# Redesigning a minibinder against TonB

The target is TonB from Desulfovibrio sp., or possibly one domain of it, a protein that relays energy to bacterial outer-membrane transporters. The site comprises a helix, a neighboring strand and nearby loops.

Target sequence: MEAPDTTVGGGGLNDVYMGQVMLAVRPNWSFTSATRLNLVCVVRVKVNLQGEVEKVDVTQSSGNAQYDSSAANAIWRTSRAGAFPPPPSEQYTELDLVFTLNELMGR

Starting design, a 90-residue minibinder: SSNAYFAKGMTKKEKEAMEIMYDVMDAVETGKILKKYLPLSKGDIRKLMQKHRKNMLKAYLKSGAGKNEKDFAEVFNQYTEQFAELLEAQ

Modelled complex:
Amino acid sequence: MEAPDTTVGGGGLNDVYMGQVMLAVRPNWSFTSATRLNLVCVVRVKVNLQGEVEKVDVTQSSGNAQYDSSAANAIWRTSRAGAFPPPPSEQYTELDLVFTLNELMGR
Amino acid sequence: SSNAYFAKGMTKKEKEAMEIMYDVMDAVETGKILKKYLPLSKGDIRKLMQKHRKNMLKAYLKSGAGKNEKDFAEVFNQYTEQFAELLEAQ
């Protein structure tokens, strides 16, 4: 099986599920800033098989506390709305989500 | 608001404080202020935020949005002033 990052259209199951998660989270994320920096944070999420978020932890800060908070809150908002995709199996119940400002803003 | 989802173990006061923080964050990020805040002055908003600051910090840490009070203070101060400016511009 090829590594998920090398396959066209998202590759293996991990890439497909992670794509679904980010598509669900993006409408619940917003950030207003004049910064030109491409802020990046990594958020570890624990979610049960029903798609309910149980824990959120910003494991790699962008260096901007407001940005980091916006990412964590977007995940909680997605879970509350019932929109977080249920994991396809137990191995997808702990996720590292990368919030890249330019990508989220379409820049 | 009903769109907020709270980490396990938050008290009622922490949830109340985080609802206010979410209302503030949503307004700053969208430019739209909920009706209940529109009558307030910049001073009123600062007082309201300060009243709830301790519980907001506790919720911030429990939610995993950040790790320490220094980062919380930056988030808290930035959103407070951004919201106050938005409110004045109405």
């Amino acid at each position: 099986m090829e590594a998920p990052d090398t396959t066209v259209g998202g590759g293996g199951l991990n890439d497909v599920y992670m794509g679904q998660v980010m598509l669900a989270v993006r409408p619940n994320w917003s950030f207003t800033s004049a910064t030109r920096l491409n802020l990046v944070c990594v958020v570890r999420v624990k979610v049960n098989l029903q798609g309910e978020v149980e824990k959120v932890d910003v494991t790699q800060s962008s260096g901007n506390a407001q940005y980091d908070s916006s990412a964590a809150n977007a995940i909680w908002r997605t879970s509350r709305a019932g929109a977080f995709p249920p994991p396809p199996s137990e191995q997808y119940t702990e996720l590292d989500l990368v919030f890249t400002l330019n990508e989220l803003m379409g820049r | 608001s009903s769109n907020a989802y709270f980490a396990k173990g938050m008290t009622k006061k922490e949830k109340e404080a985080m609802e206010i923080m979410y209302d503030v964050m949503d307004a700053v990020e969208t430019g739209k202020i909920l009706k209940k805040y529109l009558p307030l002055s910049k001073g009123d908003i600062r007082k309201l935020m300060q009243k709830h600051r301790k519980n907001m910090l506790k919720a911030y840490l429990k939610s995993g949005a950040g790790k320490n009070e220094k980062d919380f203070a930056e988030v808290f101060n930035q959103y407070t002033e951004q919201f106050a400016e938005l409110l004045e511009a109405q």

The target helix presents small residues (A65, S69, A72), polar ones (Q66, N73), the aromatic W76 and the positively charged R77 and R80. The strand includes V58, and a loop contributes S30. All structures and binding outcomes here are computational estimates, and none has been measured.

Each round changes the binder and compares the result with the working design, the best one so far.

## Round 1: F6N

F6N seems to diminish predicted affinity. Binder F6, in the N-terminal loop, only grazes target W76, and asparagine makes no lasting contact. The loop's contacts shift: S2 and A4 gain packing on target R80 and W76, while Y5 and A7 lose theirs. The phenylalanine may help position the loop, and it stays.

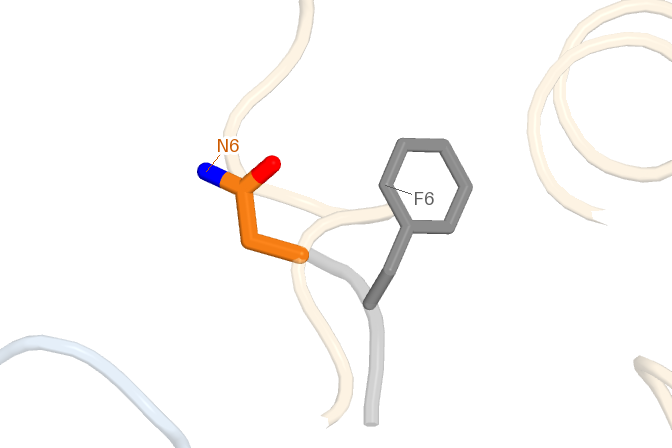
F6N with the old binder laid onto the new pose, old side chain gray and new orange; target residues, blue in these close-ups, are too distant to appear. Each close-up shows one of several predicted models, with close polar atoms joined by dashes; the discussion ignores those that don't recur across predictions.

## Round 2: S2P and V75A

The predicted outcome of S2P with V75A is improved engagement of the target. Neither residue at binder position 2 touches the target steadily. In helix 3, V75 packs on target A65 and S69, whereas alanine reaches only A65, and binder E74 replaces D71 against that same residue. A smaller side chain may let the helices settle together, though neither change can be credited alone. Both enter the working design.

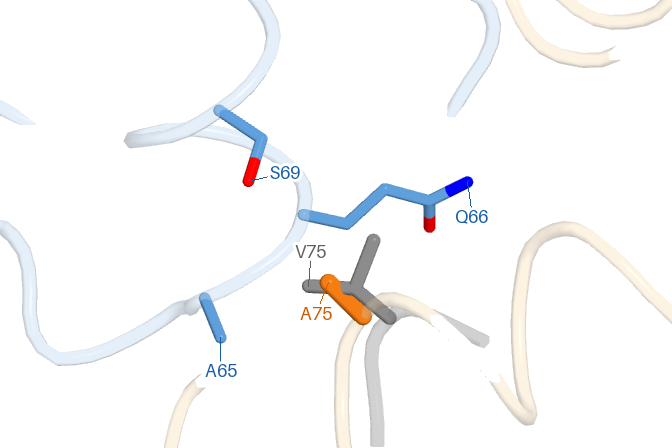
V75A with target A65, Q66 and S69.

## Round 3: A4F

With A4F, affinity will probably decrease sharply. Binder A4 lightly brushes target V53, W76 and S79, and with phenylalanine there the complex cannot be modelled confidently. The ring may be too bulky for this spot, so alanine remains.

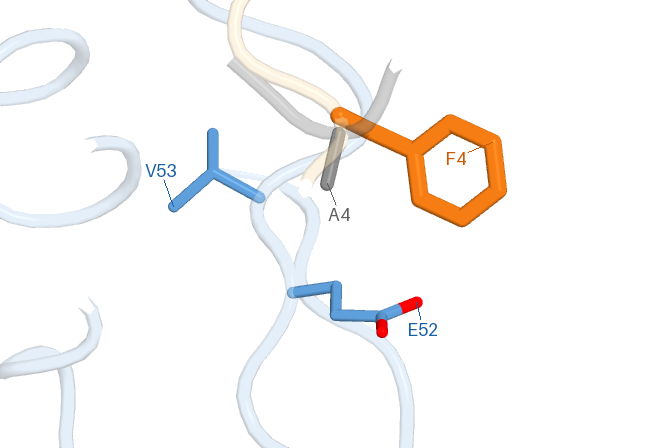
A4F with target E52 and V53.

## Round 4: E19Y and S63Y

Against the working design, the computed outcome for E19Y with S63Y is a large loss. Binder E19, in helix 1, has no steady target contact, while S63, in helix 2, makes a backbone hydrogen bond with target W76. The variant has no reliable placement on the target. Either tyrosine could be responsible, and both are dropped.

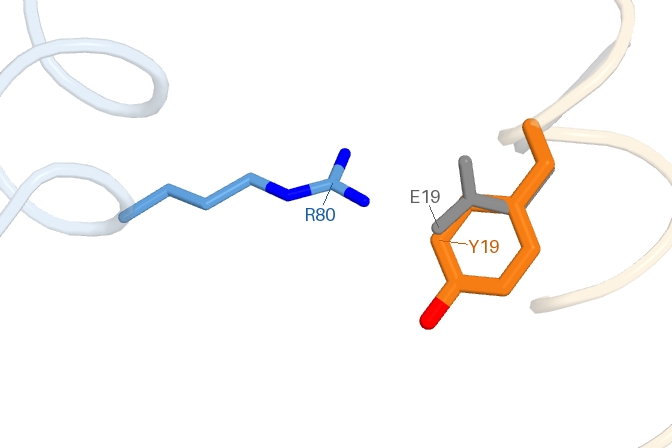
E19Y near target R80, with the variant laid onto the earlier design's pose.

## Round 5: Y60F and A65Y

Y60F with A65Y seems to enhance predicted affinity. Binder position 60, in helix 2, skims target S69 with either ring. At binder loop position 65, alanine barely reaches the target, but tyrosine lies against S69, A72, N73 and W76 and hydrogen-bonds to N73. Binder K67 gains packing on target T59, while Y22 and M25 lose contact with N73.

Small side chains on a helix leave room for a ring, which plausibly explains the gain, although Y60F may contribute. Both changes are kept.

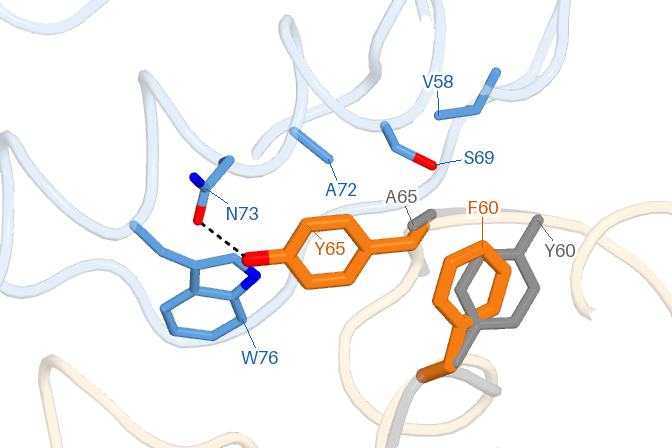
A65Y and Y60F with target V58, S69, A72, N73 and W76.

## Round 6: A75Y

For target engagement, A75Y is predicted to be a large loss. Binder A75 rests on target A65, whereas tyrosine meets S69 instead. Binder M25 regains contact with target S69 and N73, but this does not compensate. Helix 3 probably has little room here, so alanine stays.

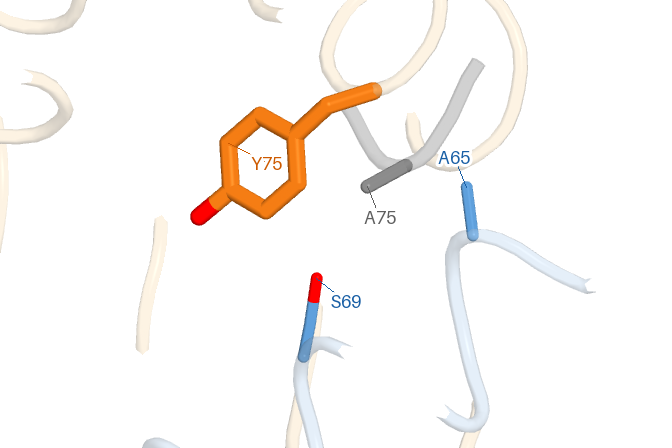
A75Y with target A65 and S69.

## Round 7: E29R and S63A

Given E29R and S63A, affinity will probably fall steeply. Binder E29, in helix 1, forms a salt bridge with target R77, packs on S70 and has a backbone hydrogen bond with S30. Binder S63 has its backbone bond with target W76. The variant yields no trustworthy complex. Arginine would put like charges together near R77, but S63A may also matter, and neither change is kept.

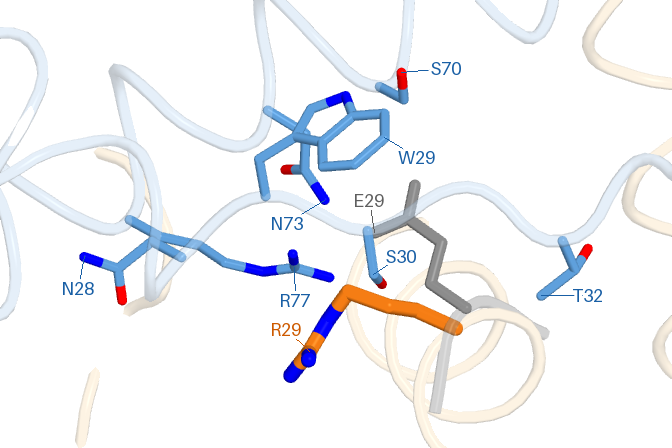
E29R with target S30, S70, N73 and R77, the variant laid onto the earlier design's pose.

## Round 8: Y65Q

Relative to the working design, Y65Q is a large computed loss. Of the tyrosine's contacts with target S69, A72, N73 and W76, glutamine retains only A72. Binder Y22 and M25 return to N73 without rescuing the result. Glutamine can form hydrogen bonds but lacks a broad, flat face, which suggests the ring matters here. Y65 remains.

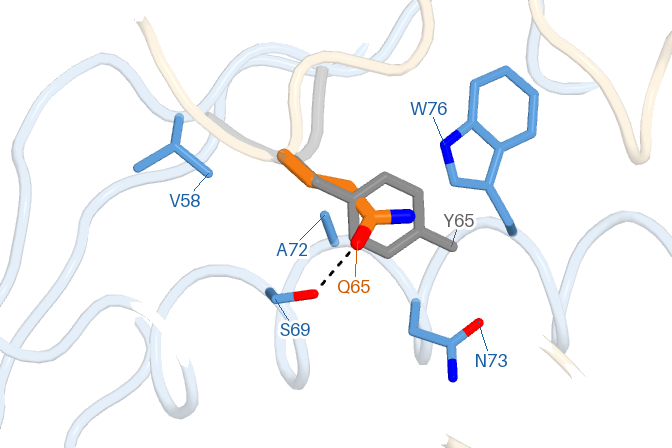
Y65Q with target V58, S69, A72, N73 and W76.

## Round 9: E29V

E29V seems to diminish predicted affinity greatly. Valine is short and uncharged, so it cannot reproduce the salt bridge to target R77, and no dependable binding arrangement emerges. This change isolates binder position 29 and suggests that the glutamate is valuable in itself, beyond avoiding repulsion. It is retained.

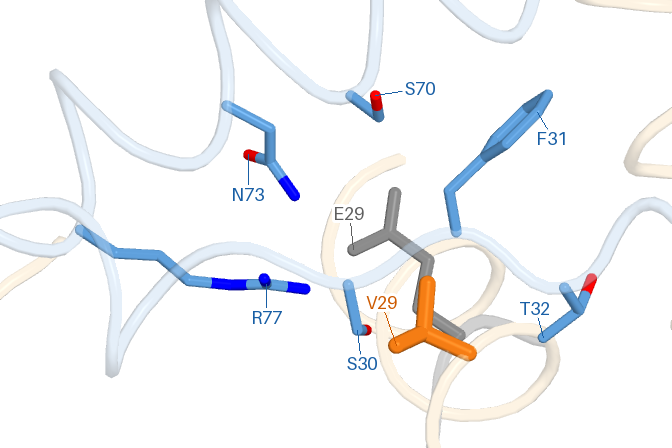
E29V with target S30, S70, N73 and R77, the variant laid onto the earlier design's pose.

## Round 10: N77K

The expected outcome of N77K is better engagement of the target. Neither side chain at this position in binder helix 3 touches the target steadily, so contacts do not explain the gain. Lysine generally suits helices better than asparagine and may steady the fold. It joins the working design.

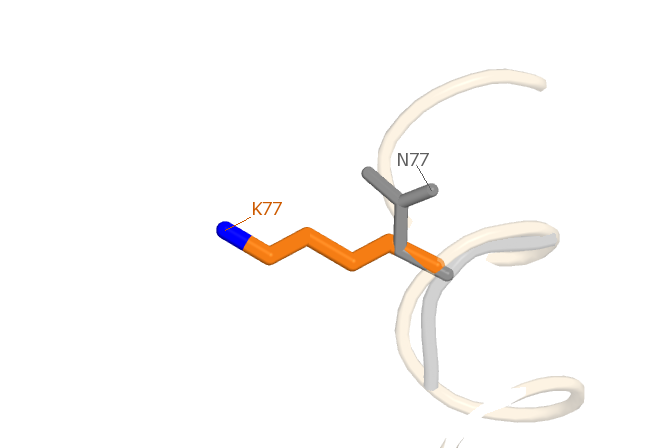
N77K, with no target residue close enough to be drawn.

## Round 11: Q78R

With Q78R, affinity will probably drop substantially. Binder Q78, in helix 3, lies against target Q66, and with arginine the binder's placement becomes uncertain. A longer, charged side chain may fit this neutral polar spot poorly. Glutamine stays.

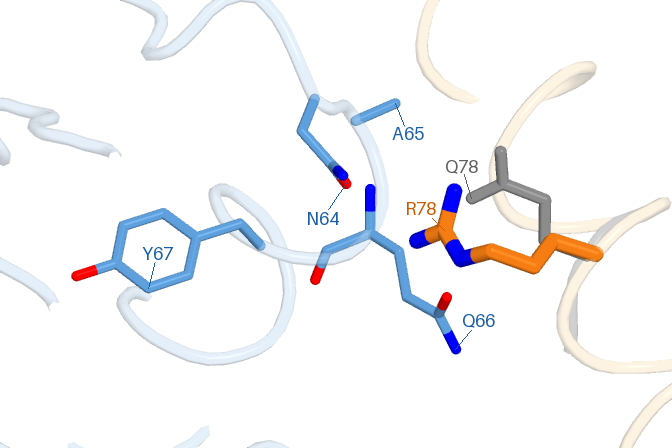
Q78R with target N64, A65, Q66 and Y67.

## Round 12: Y22E and E29L

Compared with the working design, Y22E with E29L is a large predicted loss. Binder Y22, in helix 1, grazes target N73, W76 and R80, and glutamate grazes only R80. Binder E29 here hydrogen-bonds to target N73 and pairs with R77. Leucine packs on S70 and N73 and has a backbone bond with S30, but forms no salt bridge.

Binder G64 also loses its backbone bond to target V58, and A7 and A75 lose their packing. The result fits a need for negative charge at position 29, though Y22E may share the blame. Both are discarded.

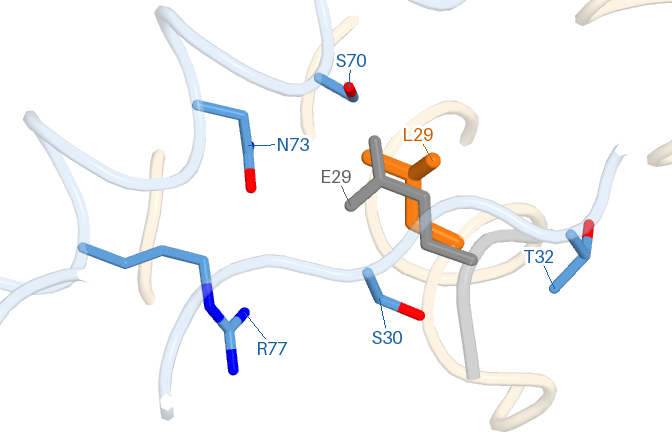
E29L with target S30, S70, N73 and R77.

## Round 13: M10L

M10L seems to enhance predicted affinity. Neither residue at this binder loop position contacts the target steadily, yet contacts appear elsewhere. Binder A4 gains a backbone hydrogen bond with target S79, D26 a salt bridge with R80, and F60 packing on S69. Leucine may act indirectly by settling the loop, and it is carried forward.

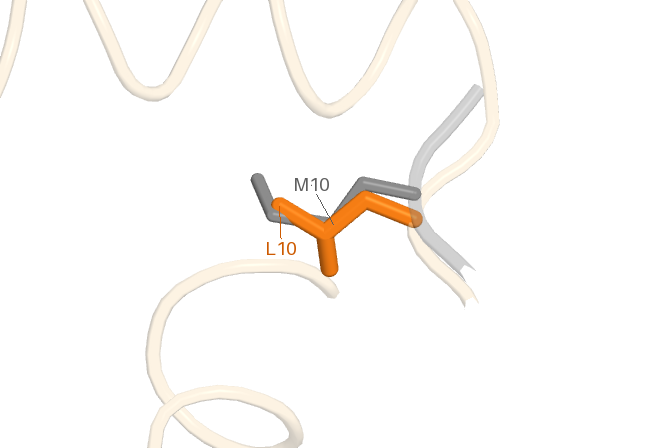
M10L, with no target residue near enough to show.

## Round 14: Y5F

For engagement of the target, the computed outcome of Y5F is a loss. Both rings pack on target R80, but binder A4 loses its bond with S79 and Y22 its packing on R80. The tyrosine hydroxyl may help organize this region, so Y5 stays.

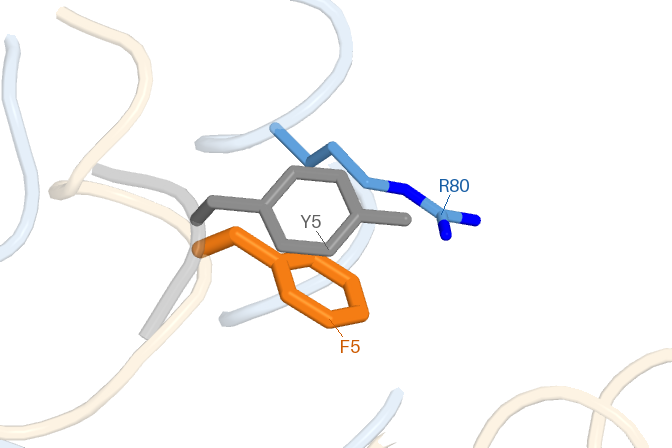
Y5F with target R80.

## Round 15: E74K

With E74K, affinity will probably decrease markedly. Both side chains at this position in binder helix 3 only brush target A65, so contacts do not account for the drop. Reversing the charge might disturb the binder's own electrostatics. E74 is kept.

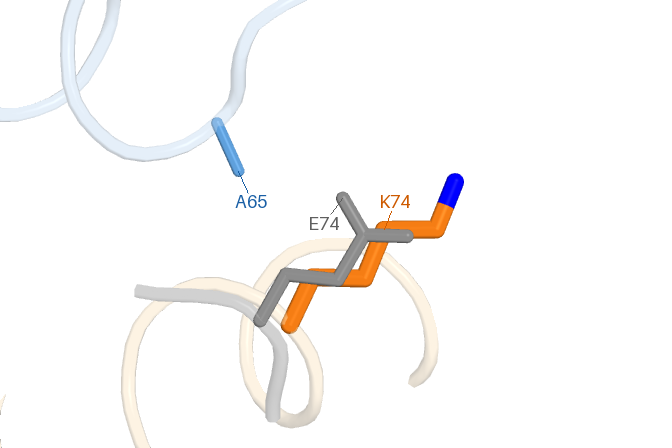
E74K with target A65.

## Round 16: F60L

Set against the working design, F60L is a large predicted loss. Binder F60 packs on target S69, and leucine leaves no convincing model of the complex. Both tyrosine and phenylalanine have been accommodated here, suggesting that an aromatic ring supports helix 2 or its fit to the target. F60 remains.

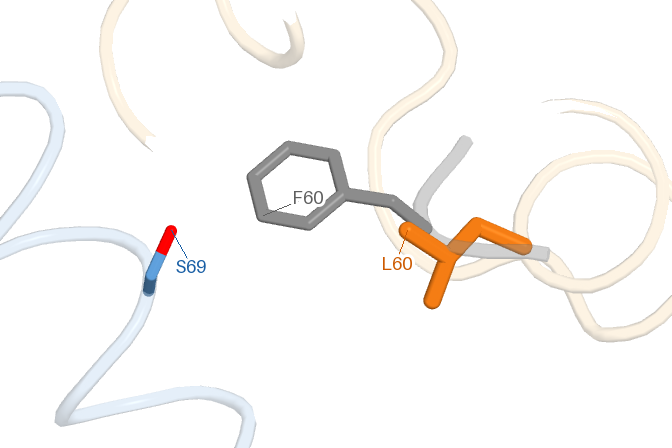
F60L with target S69.

## The resulting design

The best design is the one from round 13, carrying S2P, M10L, Y60F, A65Y, V75A and N77K. It is predicted to bind far better than the start, with a confidently modelled interface.

Final sequence: SPNAYFAKGLTKKEKEAMEIMYDVMDAVETGKILKKYLPLSKGDIRKLMQKHRKNMLKAFLKSGYGKNEKDFAEAFKQYTEQFAELLEAQ

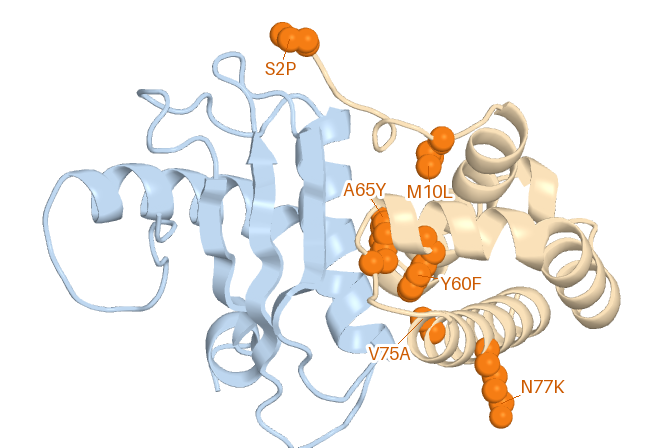
The whole final complex, target pale blue and binder pale orange, with side chains that differ from the start as orange spheres.

## What this target wants from a binder

The predictions favor aromatic cover for the target helix, with tyrosine at binder position 65 spanning S69, A72, N73 and W76, and a ring at 60 beside S69. They also favor glutamate at binder position 29, facing target R77. Binder D26 pairs with target R77 and R80, G64 bonds backbone to backbone with V58, and Y79 and Q82 meet Q66, though none of these binder positions is varied.

Alanine is favored at binder positions 4 and 75, where large rings fare badly. Elsewhere in the binder, the predictions favor keeping Y5, F6, E74 and Q78, and placing leucine at 10 and lysine at 77, away from direct contact. They argue against removing the negative charge at 29, giving up the rings at 60 or 65, or adding positive charge at 74 or 78.